# Mutations at the interface between a nanobody and THEM4

A tryptophan stood out among the charged side chains on a β-sheet of the target, the acyl-coenzyme A thioesterase THEM4 from Lachnospiraceae. The binder, a nanobody, was modelled against this sheet. All structures and binding changes described here were computed predictions, not experimental observations.

Target sequence: MTEKVQFKHCFVCGPENPIGLHVPIEEGDKKAWCRWTAGEDFAGYTNVLHGGIMASIMDDLMAHATYSLGIEVVTAHLEMDYKSPAYIGDELDCEAHVTDVGKGRSMRLEGTIYCGDRLVVQARSVMVIVAHFGEDKK

Starting binder sequence: QVQLQESGGGLVQAGGSLRLSCAASGYLESFSEVGWYRQAPGKEREFVAAIYVSGSTEYADSVKGRFTISRDNAKNTVYLQMNSLKPEDTAVYYCAAGRFGSLRKEYWGQGTQVTVSS

Structure prediction before any mutation:
Amino acid sequence: MTEKVQFKHCFVCGPENPIGLHVPIEEGDKKAWCRWTAGEDFAGYTNVLHGGIMASIMDDLMAHATYSLGIEVVTAHLEMDYKSPAYIGDELDCEAHVTDVGKGRSMRLEGTIYCGDRLVVQARSVMVIVAHFGEDKK
Amino acid sequence: QVQLQESGGGLVQAGGSLRLSCAASGYLESFSEVGWYRQAPGKEREFVAAIYVSGSTEYADSVKGRFTISRDNAKNTVYLQMNSLKPEDTAVYYCAAGRFGSLRKEYWGQGTQVTVSS
Repeated sequence: MTEKVQFKHCFVCGPENPIGLHVPIEEGDKKAWCRWTAGEDFAGYTNVLHGGIMASIMDDLMAHATYSLGIEVVTAHLEMDYKSPAYIGDELDCEAHVTDVGKGRSMRLEGTIYCGDRLVVQARSVMVIVAHFGEDKK
Repeated sequence: QVQLQESGGGLVQAGGSLRLSCAASGYLESFSEVGWYRQAPGKEREFVAAIYVSGSTEYADSVKGRFTISRDNAKNTVYLQMNSLKPEDTAVYYCAAGRFGSLRKEYWGQGTQVTVSS
């Protein structure tokens, strides 16, 4: 909707990180999503996508979900429930949204990763507000 | 392809209760979000409530404390319990399922009329 915040060297979404995932992230009001195909360089066990790669995608996606609020966050807590495996070649639909804006500087988010109709990951996090940017500057 | 069918609408006196049901022909668990929207004559469709695959819920401010959304995965059905109904709640209520911002199409039911008399 508005100008997208981007960190050029981010491992997940940064276009200038030569070893990054280059995930194309879309943003909405307190939401973010992406579609990403699991490349063979990101395997854990043979033919299985490394769970840490999915965690990195969720972490970055959850930060992007806060950007419509004009804030920059850092992760204080991330929980990943791996409901089913993801395989090399799978096309993953990933989503995150803000569930609660707590008192003070903390926020709670949730997210999912699907492959087709199959739930792969269910996640939740606590993020801490560290800065305000965008149209909130004085 | 998923088909959604609402039921449970009708005429009720102010202060009364209704429970809407949304039955699906496909797995509701394949959607990250299922929700209820409503549209009164001459107004834009507005959000009422949603339930996420996690079980977490969201409500419009106008219905908080009066409406409760719930899900029964075994019956593949989402419910909207509407208590303390007001004439302002009069609308056609629509069930919708989807993934926000995903490549999947949103699915909508045909709607069920709720009329609250004073």

Numbering ran sequentially along each chain, not by an antibody scheme. Each variant was built on and compared with the incumbent, the best design so far.

## 1. S to R at position 30

With S to R at position 30, the binder was predicted to hold the target about as firmly. In CDR1, S30 had rested against target D117. Arginine added a salt bridge there, and binder F31 gained a backbone hydrogen bond to target Y114. The cost of desolvating the charges may have offset these gains, and S30 was retained.

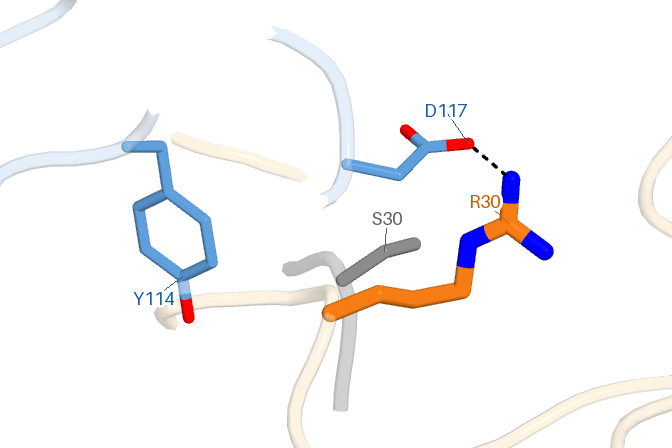
S to R at position 30, with the old side chain gray, the new one orange, and target Y114 and D117 blue. Dashes in these pictures mark polar contacts in a single prediction; the discussion ignores those that don't recur across predictions.

## 2. F to W at position 100

For the variant with F to W at position 100, predicted binding was worse. In CDR3, F100 had lain against target K31, W33, E95, A96 and H97. The variant could not be placed reliably, perhaps because the larger indole did not fit among them.

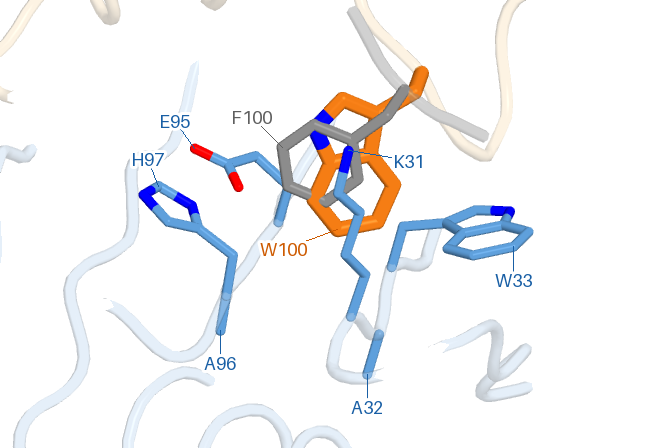
F to W at position 100, beside target K31, W33, E95 and H97.

## 3. Y to S at position 52

Carrying Y to S at position 52, the binder was predicted to bind worse than the incumbent. In CDR2, Y52 had packed against target H97. Serine was probably too small to cover that ring, and no dependable binding geometry emerged.

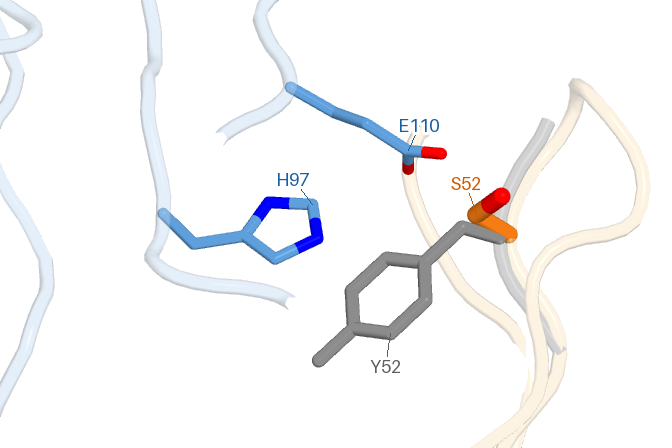
Y to S at position 52, overlaid on the earlier pose, with target H97 and E110.

## 4. Y to N at position 52

With Y to N at position 52, the modelled binder held the target less firmly. Its placement was uncertain. Although larger than serine, asparagine probably also lacked the broad surface that tyrosine had offered target H97.

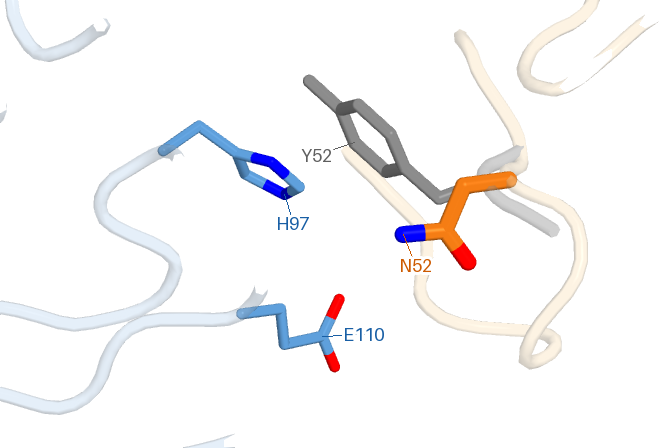
Y to N at position 52, overlaid on the earlier pose, with target H97 and E110.

## 5. S to T at position 32, R to Q at 99, R to L at 104

For the variant combining S to T at position 32, R to Q at 99 and R to L at 104, computed binding was worse. Binder S32 had hydrogen-bonded to target E95. Binder R99 had contacted target E95 and Y114, hydrogen-bonded to the G116 backbone and formed a salt bridge with D117, whereas binder R104 had no consistent partner. Losing the charge at 99 was a plausible cause, but the complex was poorly defined and no mutation was isolated.

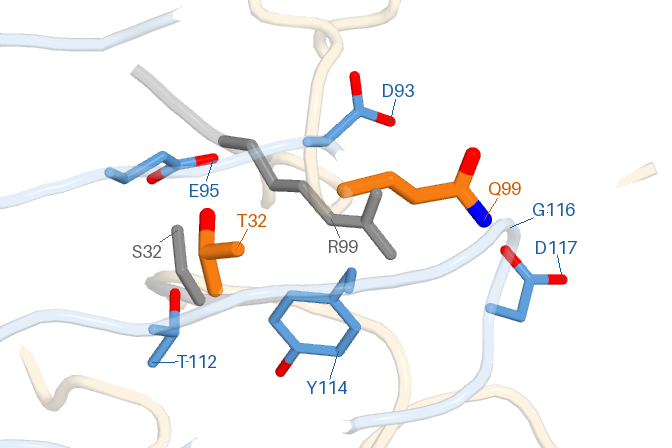
R to Q at position 99 and S to T at 32, overlaid on the earlier pose, with target E95, Y114, G116 and D117.

## 6. Y to K at position 52

Carrying Y to K at position 52, the binder was expected to bind worse than the incumbent. No reliable arrangement was found. Despite the nearby acidic target residue E110, a flexible cation apparently could not replace a ring against target H97.

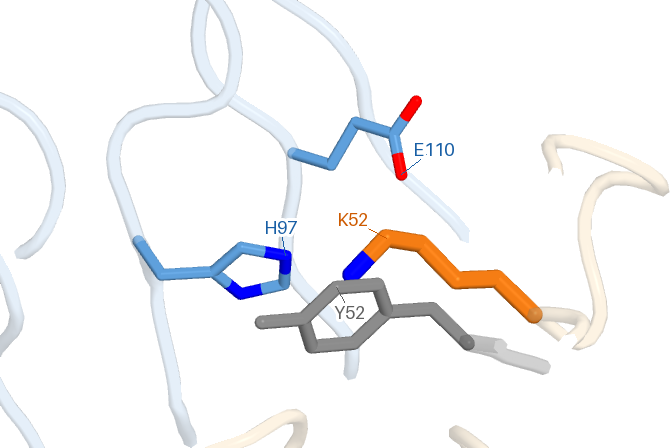
Y to K at position 52, near target H97 and E110.

## 7. R to P at position 99

With R to P at position 99, the binder's predicted hold on the target weakened. Proline could supply neither arginine's salt bridge to target D117 nor its hydrogen bond to G116, and may also have distorted CDR3. The binding mode was unresolved, and the starting design remained the incumbent.

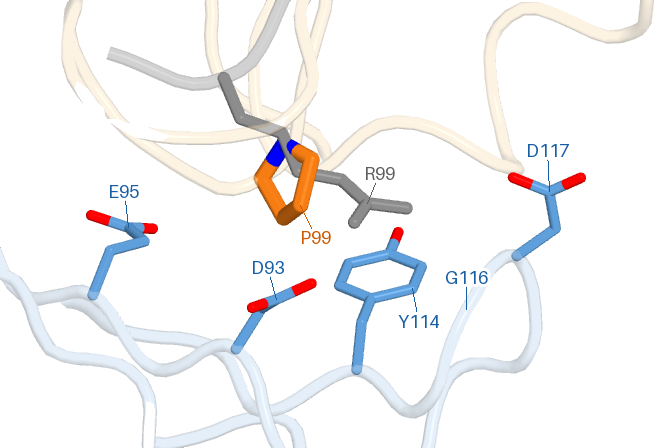
R to P at position 99, with target D93, E95, Y114, G116 and D117.

## 8. Y to W at position 52, F to I at 100, S to R at 102

For the variant combining Y to W at position 52, F to I at 100 and S to R at 102, predicted binding was better. Binder W52 kept an aromatic ring against target H97. Binder I100 still contacted target K31, W33 and E95, lost A96 and H97, and gained a backbone hydrogen bond to E95, against which binder R99 no longer packed. Binder S102 had grazed target W33 and E95, while R102 made no lasting contact.

The smaller isoleucine may have let the backbone approach the sheet, although no single mutation could be credited. All three were carried forward.

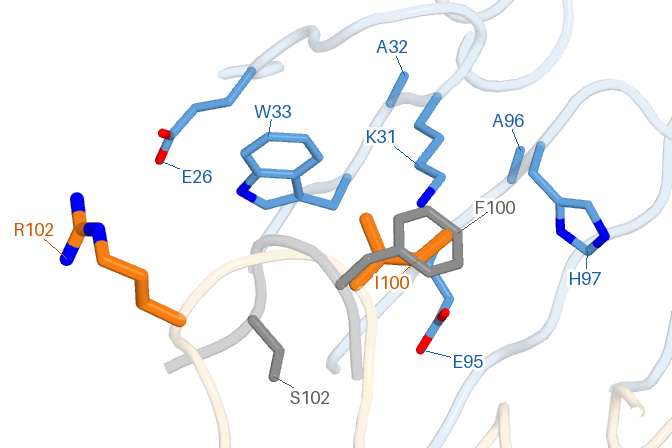
F to I at position 100 and S to R at 102, with target K31, W33, E95 and H97.

## 9. W to S at position 52, S to R at 54 and 56

Carrying W to S at position 52 and S to R at both 54 and 56, the binder was predicted to bind far worse than the incumbent. These mutations removed the ring against target H97 and both serines that had hydrogen-bonded to target E110. No trustworthy placement remained. The arginines complemented E110 in charge but may have been too bulky.

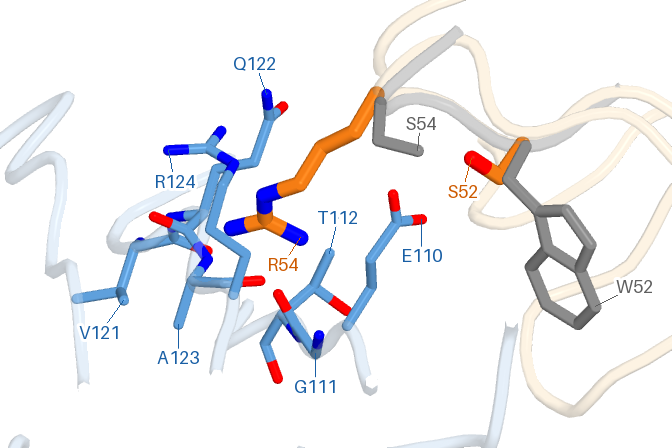
S to R at position 54 and W to S at 52, overlaid on the earlier pose, with target E110, T112, Q122 and R124.

## 10. R to L at position 99, I to H at 100

With R to L at position 99 and I to H at 100, the modelled binder held the target far less firmly. The incumbent's R99 had paired with target D93 while still engaging Y114 and G116. Leucine could not reproduce the polar interactions, and histidine probably suited target W33 less than isoleucine did. The geometry was uncertain, and the two effects were inseparable.

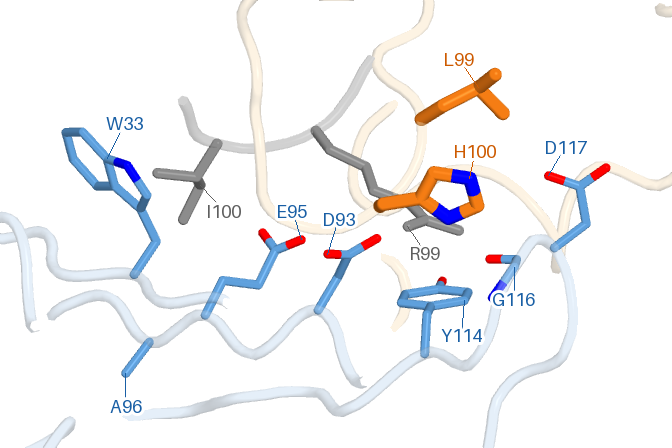
I to H at position 100 and R to L at 99, overlaid on the earlier pose, with target W33, D93, E95 and Y114.

## 11. E to R at position 33, R to E at 104

For the variant with E to R at position 33 and R to E at 104, computed binding was better. Neither position touched the target consistently before or after, so the contacts did not explain the gain. This charge-swapped variant became the incumbent.

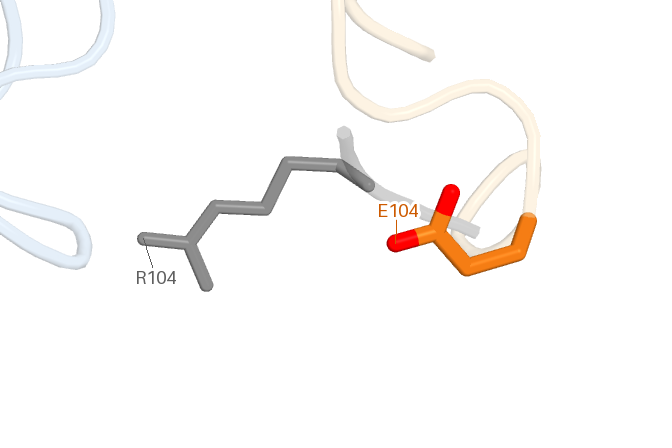
R to E at position 104, with the old binder overlaid on the new pose and no target residue close enough to draw.

## 12. R to S at position 99

Carrying R to S at position 99, the binder was expected to bind worse than the incumbent. Serine only brushed target E95, losing the salt bridge to D93, the packing against Y114 and the hydrogen bond to G116. This suggested that arginine's reach and charge both mattered, and R99 stayed.

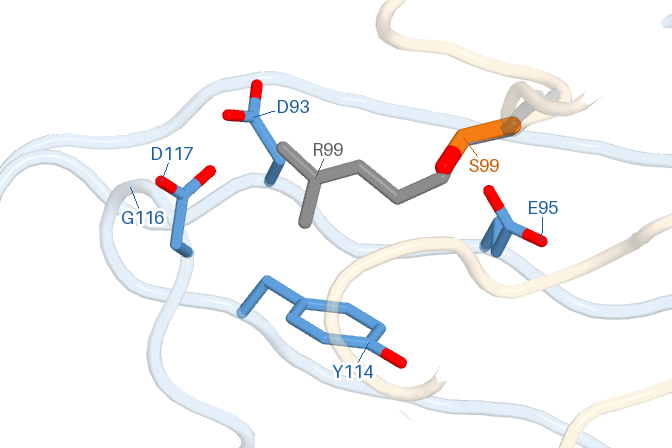
R to S at position 99, with target D93, E95, Y114 and G116.

## 13. S to P at position 54

With S to P at position 54, the binder was predicted to hold the target more firmly. Serine's hydrogen bond to target E110 gave way to packing against E110, T112 and Q122 and a backbone hydrogen bond to R124. Binder V53 also gained contacts with target T112, L119 and Q122. Proline may have stiffened CDR2 in a shape that matched the sheet. The mutation was kept.

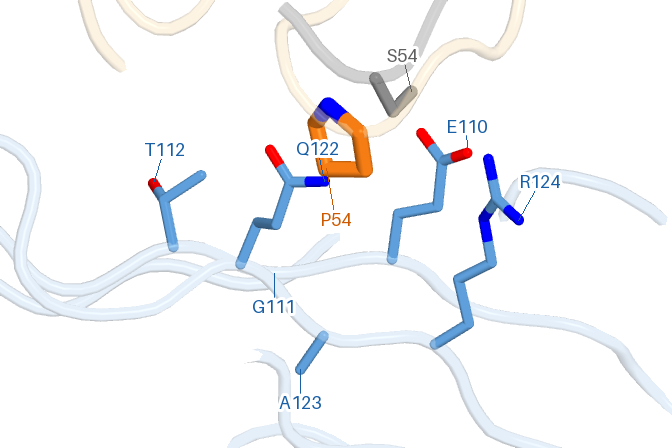
S to P at position 54, with target E110, T112, Q122 and R124.

## 14. E to L at position 29, S to R at 56

For the variant with E to L at position 29 and S to R at 56, predicted binding was far worse. Binder E29 had touched target L119 and made a backbone hydrogen bond to Y114. Binder S56 had touched target T99 and hydrogen-bonded to E110 through backbone and side chain. The new complex was ill defined. Leucine could in principle preserve the contacts at 29, so crowding by R56 seemed the likelier cause, although it was never tested alone.

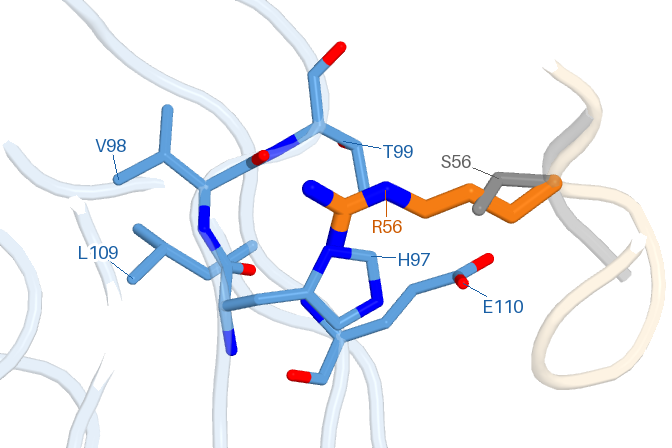
S to R at position 56, overlaid on the earlier pose, with target H97, T99 and E110.

## 15. S to N at position 32

Carrying S to N at position 32, the binder was predicted to bind far worse than the incumbent. Asparagine kept the hydrogen bond to target E95 but lost the backbone bond to Y114. Binder I100 lost its contact with target W33 and its backbone bond to E95, and binder V53 parted from target Q122. The longer side chain may have displaced all three loops. S32 was retained.

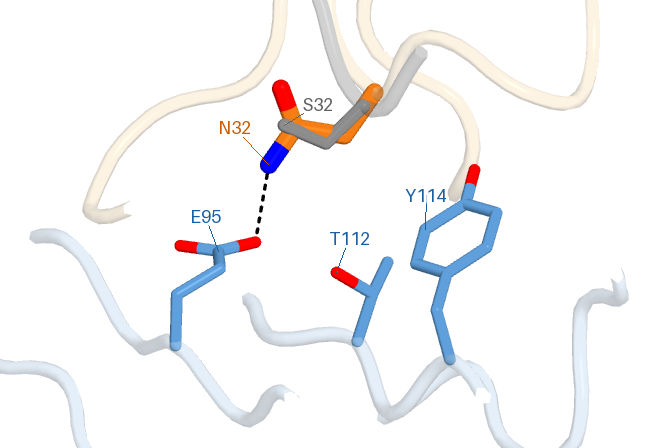
S to N at position 32, with target E95, T112 and Y114.

## Final design and target preferences

Variant 13 was the best design, differing from the start by R33, W52, P54, I100, R102 and E104. It was predicted to bind far better than the starting binder, with moderate confidence in the modelled interface.

Final binder sequence: QVQLQESGGGLVQAGGSLRLSCAASGYLESFSRVGWYRQAPGKEREFVAAIWVPGSTEYADSVKGRFTISRDNAKNTVYLQMNSLKPEDTAVYYCAAGRIGRLEKEYWGQGTQVTVSS

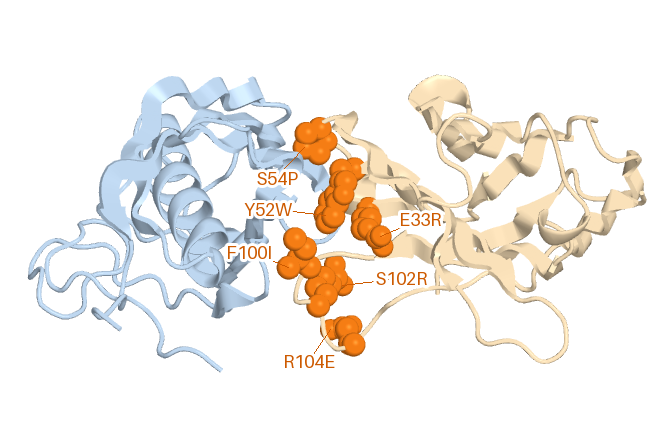
The final complex, with the target pale blue, the binder pale orange and the mutated side chains as orange spheres.

The predictions favored a binder that engaged the sheet with all three loops. In CDR1, they favored a small serine at 32 bonded to target E95. In CDR2, they favored an aromatic ring at 52 against target H97, compact nonpolar V53 and P54 over target T112 and Q122, and serine at 56 beside target E110. In CDR3, they favored arginine at 99 reaching target D93, Y114 and G116, and a moderately sized hydrophobic residue at 100 against target W33.

They disfavored small polar residues or lysine at 52, loss of arginine at 99, tryptophan at 100 and asparagine at 32. Arginine at 54 or 56 also appeared unfavorable, although it was tried only alongside other mutations.